# Fitting a nanobody to the strand and helix of a glucosyl transferase

An arginine stands out at this site on zeaxanthin glucosyl transferase from Cyanophyceae: a positive charge on a helix, beside hydrophobic side chains and a short strand. All structures and binding outcomes here are computed, with no affinity measurements behind them.

Target: MYESVNAAHSRYANLVITHAGMNTVMESLSQAVPMVAIPIAIDQPGIAARIAWTGVGKVVPLSRLGTPMLREAIIEVLTQESYQANAARSQQALQEAGGVSRAVDIIEQAISIGD

Starting nanobody: QVQLQESGGGLVQAGGSLRLSCAASGSISGILLMGWYRQAPGKQRELLASIWSDGGTYYADSVKDRFTISRDNAKNTVYLQINSLKPEDTAVYYCNSLKLMEGGILQMYWGQGTQVTVSS

Structure prediction before any mutation:
């Protein structure tokens, strides 16, 4: 995403750190924003696996939050163009699938394979 | 809410050096990382170096032997020392900050940029 800025007051979301809740993931993808996922609840590891599989983010286990792994994941997502490009592809797929409701169905179907 | 003011750009001969400065003001609590990007005409903006609030640093491979990022916490200012400049380093250099917001959102704030032009 190219930034067209209003000087010192511009800001843009470039990354979301999330516990991989479905609503947060869909909001992030609807705006083509890649993420770092830290799954906490039982259903969140499946959503996190989809995030990793689609290449829209990195997954950091909750047990590793106090290590360099989080910093490394943030830098990786910010610097590797594939994360932004995949988030943009996911945004387009979300629009073509008929919005967030339909995309949630697709993702939930994919996670049920991994359960 | 975060204002970033860059300075220190200009025209320099190949082989020369510049020190870029970026002063942060406004609502600066929660800034985790400050960094420098550059954008040459017709190219995408690329991350060069970043510094975490505790002093940890990151450098892109393309510049790690020539560029040094540092910070003066008392002045809320981050510096980029750029040495052994080459014509391909000609670009607009942007300071940014990465601030942790509510809900796990990381927002980038950008300065206006400072031009660096390296003459052959």
């Amino acid at each position: 995403m190219y930034e067209s800025v209003n000087a010192a007051h511009s800001r843009y979301a470039n990354l979301v750190i999330t516990h991989a809740g479905m609503n947060t993931v869909m909001e992030s993808l609807s705006q083509a924003v890649p993420m770092v996922a830290i799954p906490i609840a039982i259903d969140q590891p499946g959503i996190a696996a989809r995030i990793a599989w689609t290449g829209v983010g990195k997954v950091v286990p909750l047990s590793r939050l106090g290590t360099p792994m989080l910093r490394e994941a943030i830098i990786e997502v910010l610097t590797q163009e594939s994360y932004q490009a995949n988030a943009a592809r996911s945004q387009q797929a979300l629009q073509e699938a008929g919005g967030v409701s339909r995309a949630v169905d697709i993702i939930e179907q994919a996670i049920s394979i991994g359960d | 809410q975060v204002q970033l003011q860059e300075s220190g750009g200009g025209l320099v001969q190949a082989g020369g050096s510049l020190r870029l400065s970026c002063a942060a003001s406004g609502s600066i609590s929660g800034i985790l990382l400050m960094g420098w990007y550059r954008q040459a005409p017709g190219k995408q903006r690329e991350l060069l170096a970043s510094i975490w609030s505790d002093g940890g640093t990151y450098y892109a491979d393309s510049v790690k032997d020539r560029f040094t990022i540092s910070r003066d916490n008392a002045k809320n200012t981050v510096y980029l020392q750029i040495n052994s400049l080459k014509p391909e380093d000609t670009a607009v250099y942007y300071c940014n900050s990465l601030k942790l917001m509510e809900g796990g959102i990381l927002q980038m704030y950008w300065g206006q940029g400072t031009q660096v032009t390296v003459s052959s």

Numbering is sequential along each chain rather than by an antibody scheme. Edited positions are always the binder's, and the starting nanobody is the first lead.

## CDR3 and the target strand

Round 1 changes G to L at position 104 and Q to P at 107. G104 forms a backbone hydrogen bond with target I17, while Q107 grazes target R11 and Y12. With these edits, the binder is predicted to bind far worse. No reliable pose emerges, perhaps because proline restricts the loop's backbone.

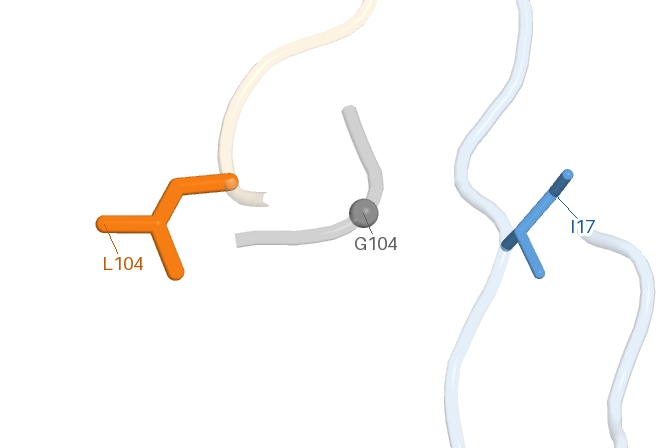
G to L at 104, overlaid on the earlier pose by target I17, with old side chains gray, new ones orange and target residues blue. These views use one predicted model apiece and draw its polar contacts as dashes; only those that persist from model to model count as bonds in the text.

Round 2 changes M to W at position 108 and Y to W at 109. M108 rests on target N14 and L78; Y109 brushes target S10. The prediction classifies this mutant as strongly affinity-reducing. It cannot be placed with confidence, suggesting that two tryptophans are too bulky here.

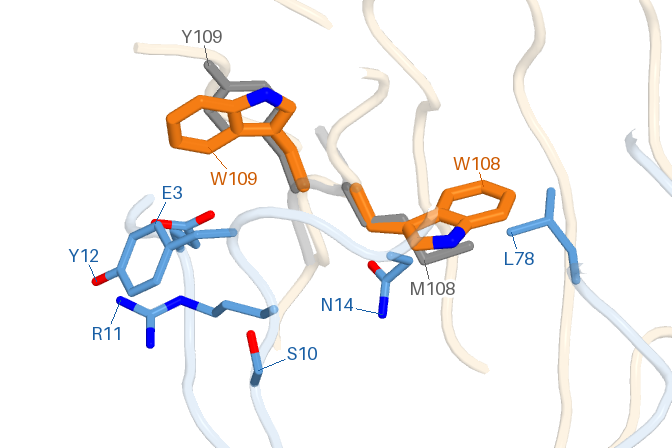
Tryptophans at 108 and 109, with target S10, N14 and L78.

Round 3 changes L to A at position 100, which has no stable contact, and M to Q at 108, against target N14 and L78. The computed call is favorable, and this becomes the current lead. The pose shifts: Q108 keeps target L78 and gains a backbone hydrogen bond to target N14, while framework Q44 meets target E81. A polar side chain may suit this partly polar spot, though neither edit is isolated.

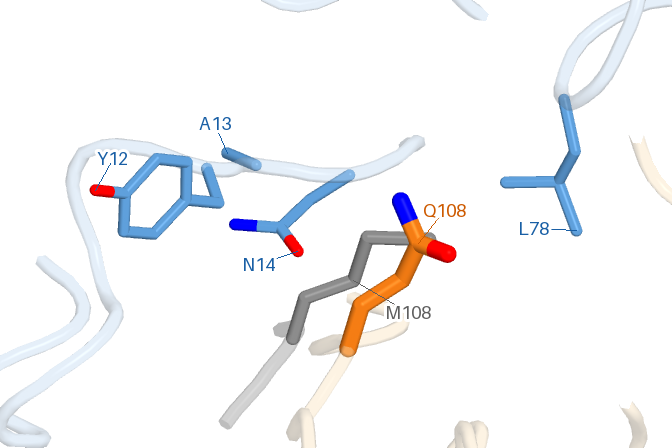
M to Q at 108, with target N14 and L78.

## CDR2 and CDR3 across the site

Round 4 changes D to R at position 54, I to R at 105 and L to N at 106. D54 forms a salt bridge with target R71, and I105 touches target V5. L106 bonds to the strand's backbone and nestles among target L15, I17 and I74. The edits greatly weaken predicted binding, leaving no dependable pose. Charge repulsion and lost hydrophobic packing are both plausible causes.

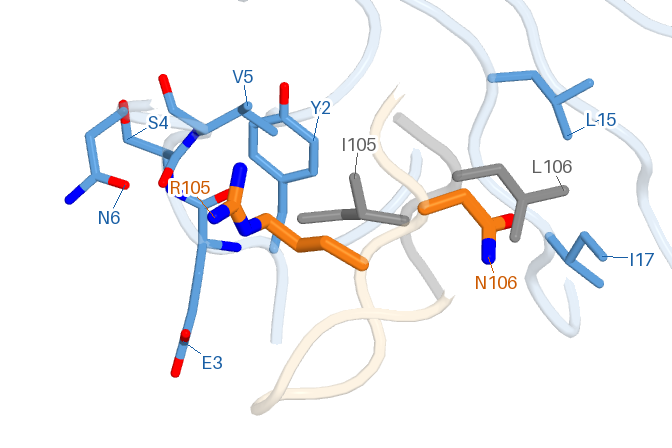
I to R at 105 and L to N at 106, overlaid on the earlier pose by target V5, L15 and I17.

Round 5 changes G to D at position 56, which lacks a steady partner, and I to A at 105, against target V5. For this variant, predicted binding strength grows, and both edits join the current lead. D56 adds a salt bridge to target R71, a likely source of the gain. A105 skims the strand, binder E102 reaches target H9, and binder Q44 stops packing against target E81.

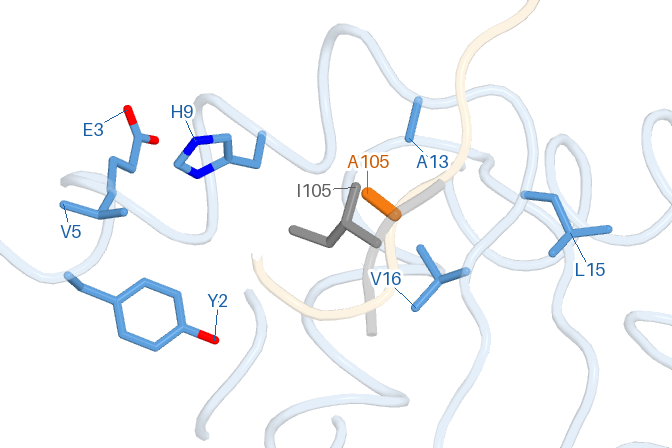
I to A at 105, with target V5, H9, L15 and V16.

## The hydrophobic patch between strand and helix

Round 6 changes L to F at position 98, against target L78, and L to M at 106. L106 now pairs with the backbone of target N14 and L15, alongside its hydrophobic contacts. If both edits are made, binding is expected to be far worse. The pose shifts, F98 loses steady contact, and M106 keeps only target I17. Shape seems to matter beyond hydrophobicity.

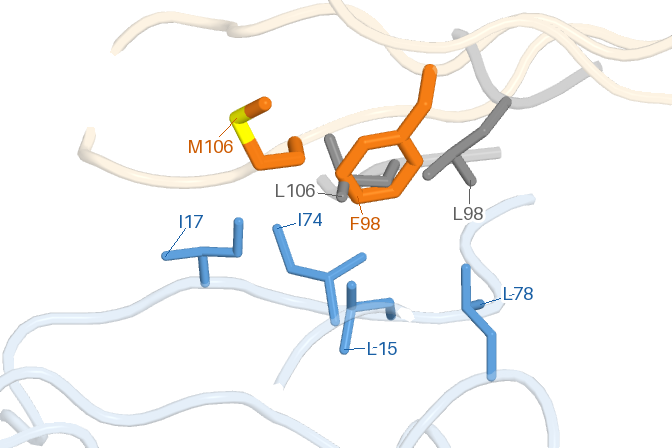
L to F at 98 and L to M at 106, with target L15, I17, I74 and L78.

Round 7 changes G to V at position 103, which grazes target V16 and I17, and L to W at 106, in the hydrophobic patch. The predicted classification is affinity-reducing. V103 has no lasting contact, and W106 keeps the backbone bonds but loses target I74. The large ring may bridge strand and helix less well.

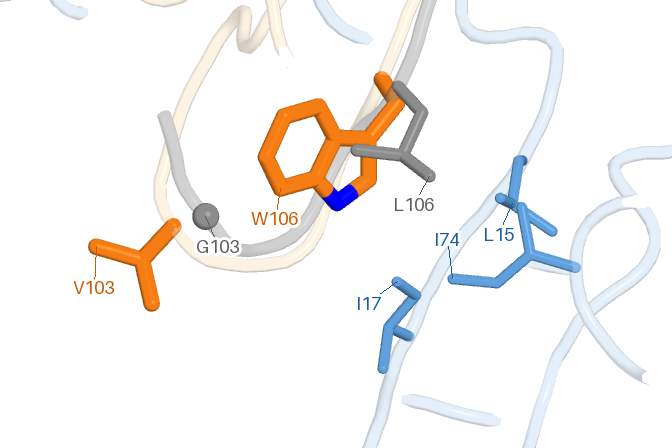
G to V at 103 and L to W at 106, with target L15, I17 and I74.

Round 8 changes G to P at position 104 and L to I at 106, both backbone partners of the target strand. The computed call is strongly unfavorable, with no trustworthy pose. Proline lacks a backbone NH and isoleucine branches close to the backbone, so either could disturb the fit.

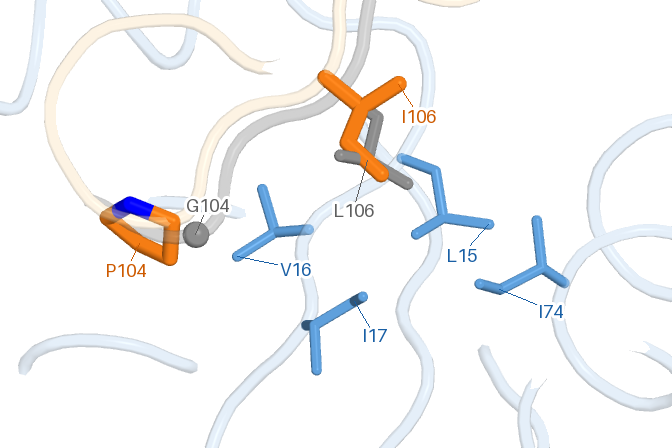
G to P at 104 and L to I at 106, overlaid on the earlier pose by target L15, I17 and I74.

Round 9 changes W to L at position 52 and L to F at 106. W52 covers target R71, I74 and I75, sharing target I74 with binder L106. The pair sharply weakens modelled binding, and placement becomes uncertain. Shrinking one side chain while enlarging the other probably spoils their joint packing.

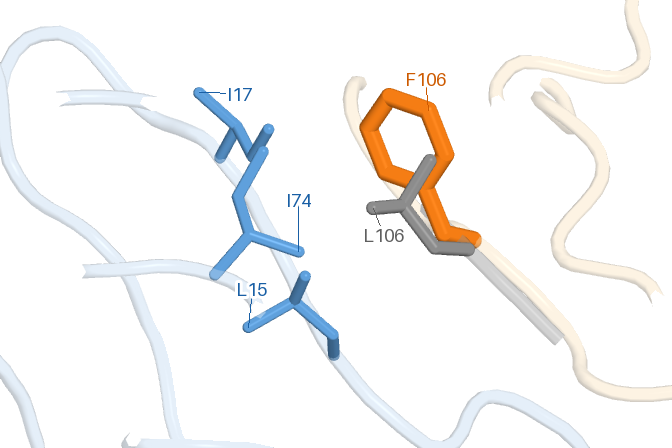
L to F at 106, with target L15, I17 and I74.

## The helix arginine and the strand backbone

Round 10 changes G to N at position 30, D to G at 56 and A to R at 105. G30 has no regular partner, D56 pairs with target R71, and A105 skims the strand. For this variant, expected binding strength shrinks. In the shifted pose, N30 stays unengaged, while G56 and R105 make only glancing contacts. The missing salt bridge is the likeliest cost.

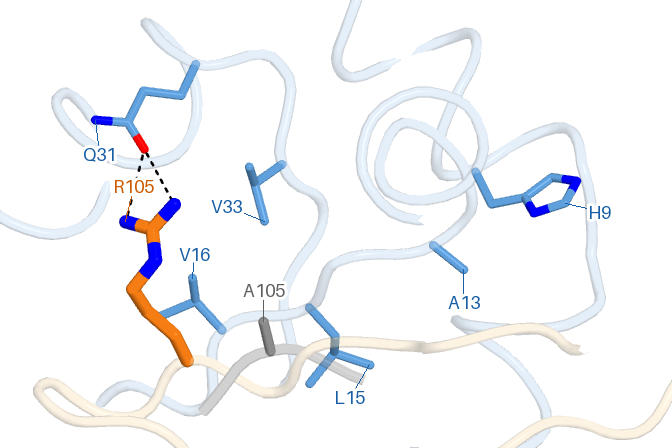
A to R at 105, with target H9, A13, L15 and V16.

Round 11 changes W to P at position 52, G to K at 104 and L to Y at 106, replacing the ring on the target helix and both strand partners. With these edits, the binder is predicted to bind much worse. No convincing pose remains, possibly because both halves of the interface are disturbed.

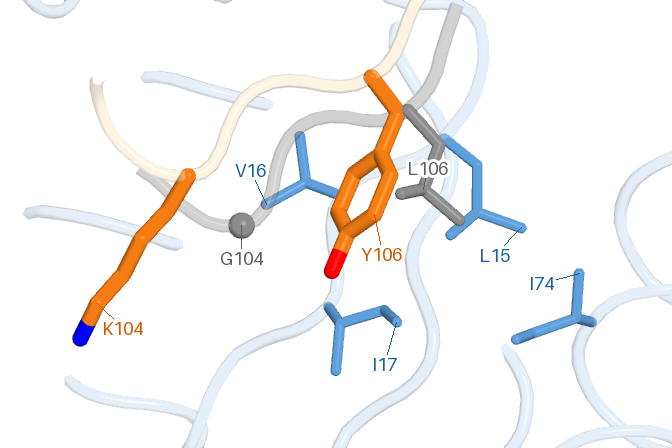
G to K at 104 and L to Y at 106, overlaid on the earlier pose by target L15, I17 and I74.

Round 12 changes the strand-bonded pair again, G to F at position 104 and L to T at 106. The prediction classes it as strongly affinity-reducing, and the pose is unresolved. Threonine may be too short and polar for the patch.

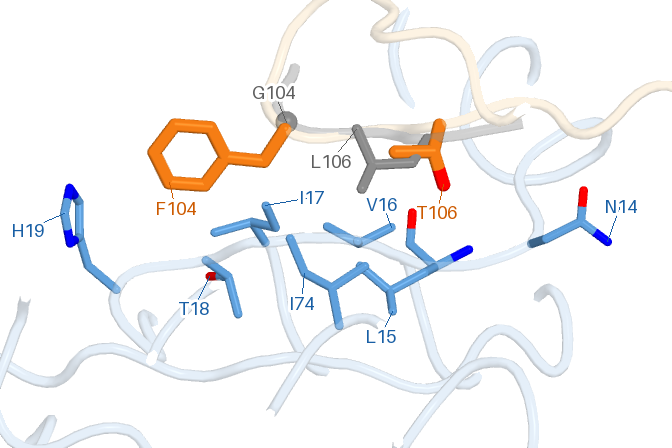
G to F at 104 and L to T at 106, overlaid on the earlier pose by target L15, I17 and H19.

Round 13 changes D to N at position 56, the partner of target R71, and G to R at 104, bonded to target I17. The modelled call is strongly unfavorable. N56 touches the arginine without a salt bridge, R104 keeps its backbone bond and adds packing, and binder Y58 loses target I75. Losing the negative charge probably hurts, though R104 may contribute.

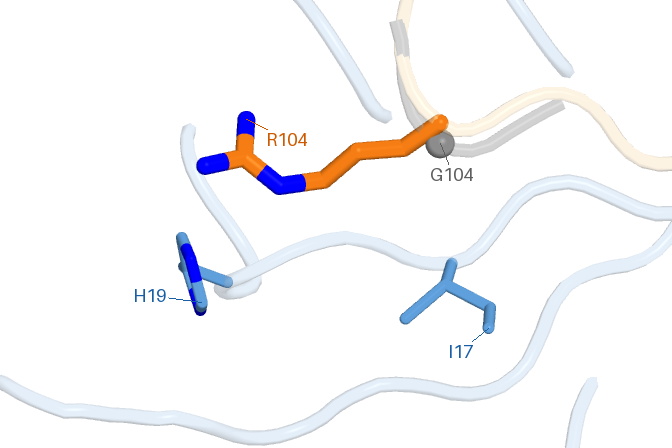
G to R at 104, with target I17 and H19.

Round 14 changes L to A at position 98, against target L78, and G to L at 104, bonded to target I17. This leaves predicted binding about as is, so the current lead stays. A98 scarcely reaches its partner, while L104 keeps the bond and leans on target I17, and binder Y37 meets target T79. Gains may offset losses. The tolerance of L104 also points toward proline as the problem in round 1.

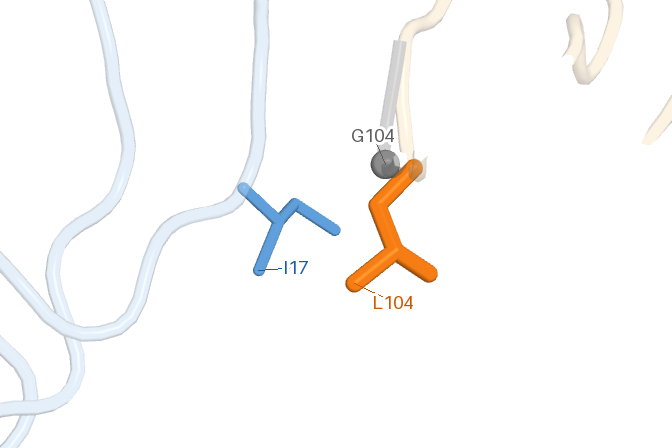
G to L at 104, with target I17.

## The target loop and the helix face

Round 15 changes E to S at position 102, hydrogen-bonded to target H9, and A to Y at 105, which skims the strand. For this variant, predicted binding strength roughly persists, and neither edit is kept. S102 retains the bond, while Y105 lies against target S10, A13 and V16 and bonds to target S28. Binder L106 loses target I74 and binder Q107 loses its bond to target Y12, perhaps cancelling the gain.

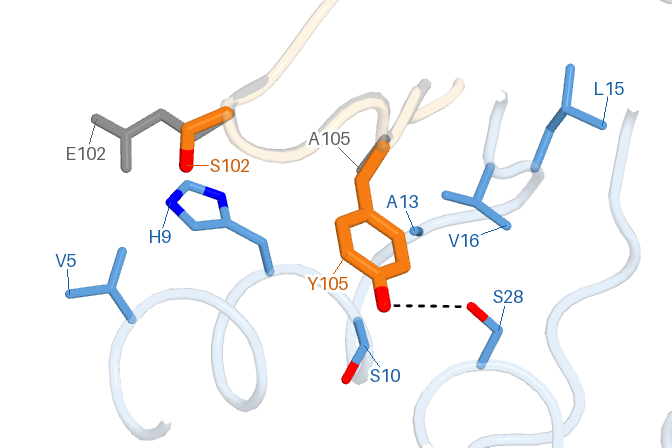
E to S at 102 and A to Y at 105, with target H9, S10, A13, V16 and S28.

Round 16 changes Y to W at position 58, L to M at 98 and L to W at 106. These touch target I75, L78 and the hydrophobic patch, respectively. If all are made, binding is expected to be far worse. The binder adopts a different pose, with W58 on target I75 and T79, M98 on target L15, and W106 lacking the backbone bonds. The added bulk may prevent the strand pairing.

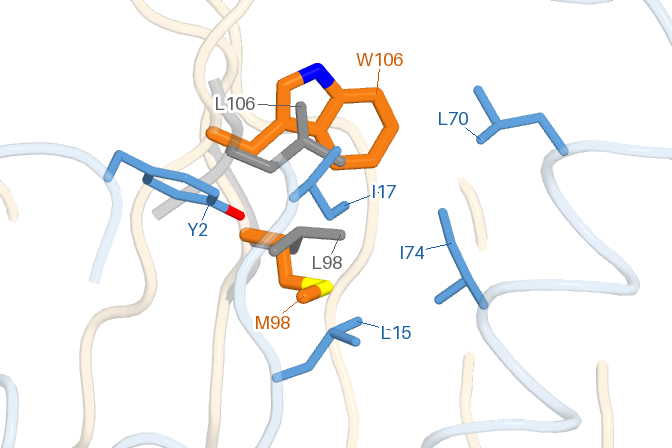
L to M at 98 and L to W at 106, with the old binder overlaid on the new pose by target L15, I17 and I74.

Round 17 changes I to T at position 28, A to R at 105 and Q to H at 107. I28 has no stable contact, A105 only light ones, and Q107 touches target Y12 and bonds to its backbone. The predicted classification is affinity-enhancing, and all three enter the current lead. R105 and H107 each bond to that backbone and pack against target Y12 and A13, while T28 stays unengaged. Fuller coverage of the loop probably helps, though R105 also appears in the losing round 10 and cannot take sole credit.

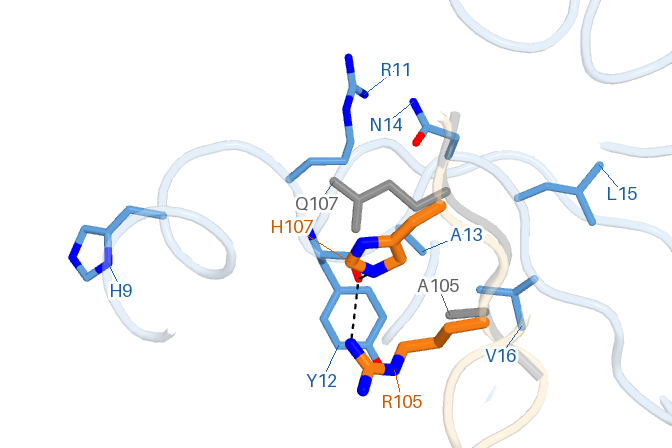
A to R at 105 and Q to H at 107, with target Y12 and A13.

Round 18 changes D to W at position 54 and D to K at 56, both salt-bridged to target R71. The edits greatly weaken predicted binding, and no credible pose emerges. Removing both acids and placing lysine near arginine is the likely reason.

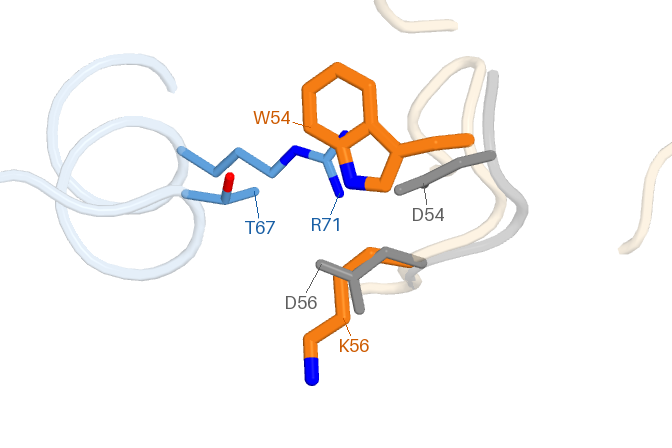
D to W at 54 and D to K at 56, overlaid on the earlier pose by target T67 and R71.

## What the whole site asks for

The best design comes from round 17 and is predicted to bind far better than the start. It carries T28, D56, A100, R105, H107 and Q108.

Final nanobody: QVQLQESGGGLVQAGGSLRLSCAASGSTSGILLMGWYRQAPGKQRELLASIWSDGDTYYADSVKDRFTISRDNAKNTVYLQINSLKPEDTAVYYCNSLKAMEGGRLHQYWGQGTQVTVSS

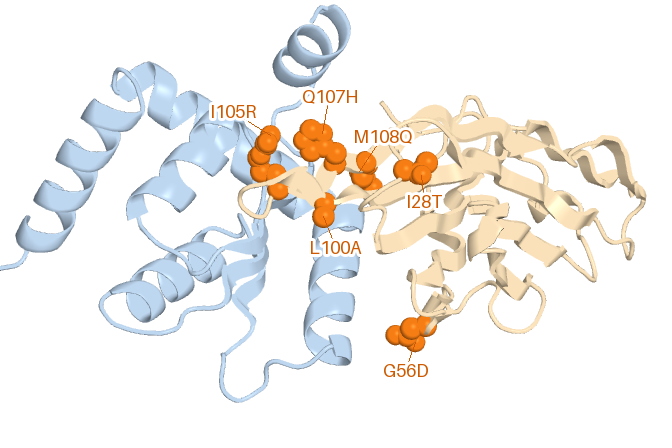
The final complex, with the target pale blue, the binder pale orange and changed side chains as orange spheres.

Along the helix, the predictions favor acids at binder positions 54 and 56 facing target R71. Aromatic W52 and Y58 cover the target's isoleucines, and binder L98 and L47 meet target L78 and T79.

Along the strand, they favor backbone pairing through binder positions 104, 106 and 108, with leucine at 106 reaching across to the helix. Every variant replacing that leucine fares worse, although each carries other edits too. Glycine suits 104, with leucine tolerated in one combination, and polar R105, H107 and Q108 suit target Y12 through N14.

The predictions argue against proline in this stretch of CDR3, extra bulk at 106 or across 108 and 109, replacing binder W52, and removing negative charge beside target R71.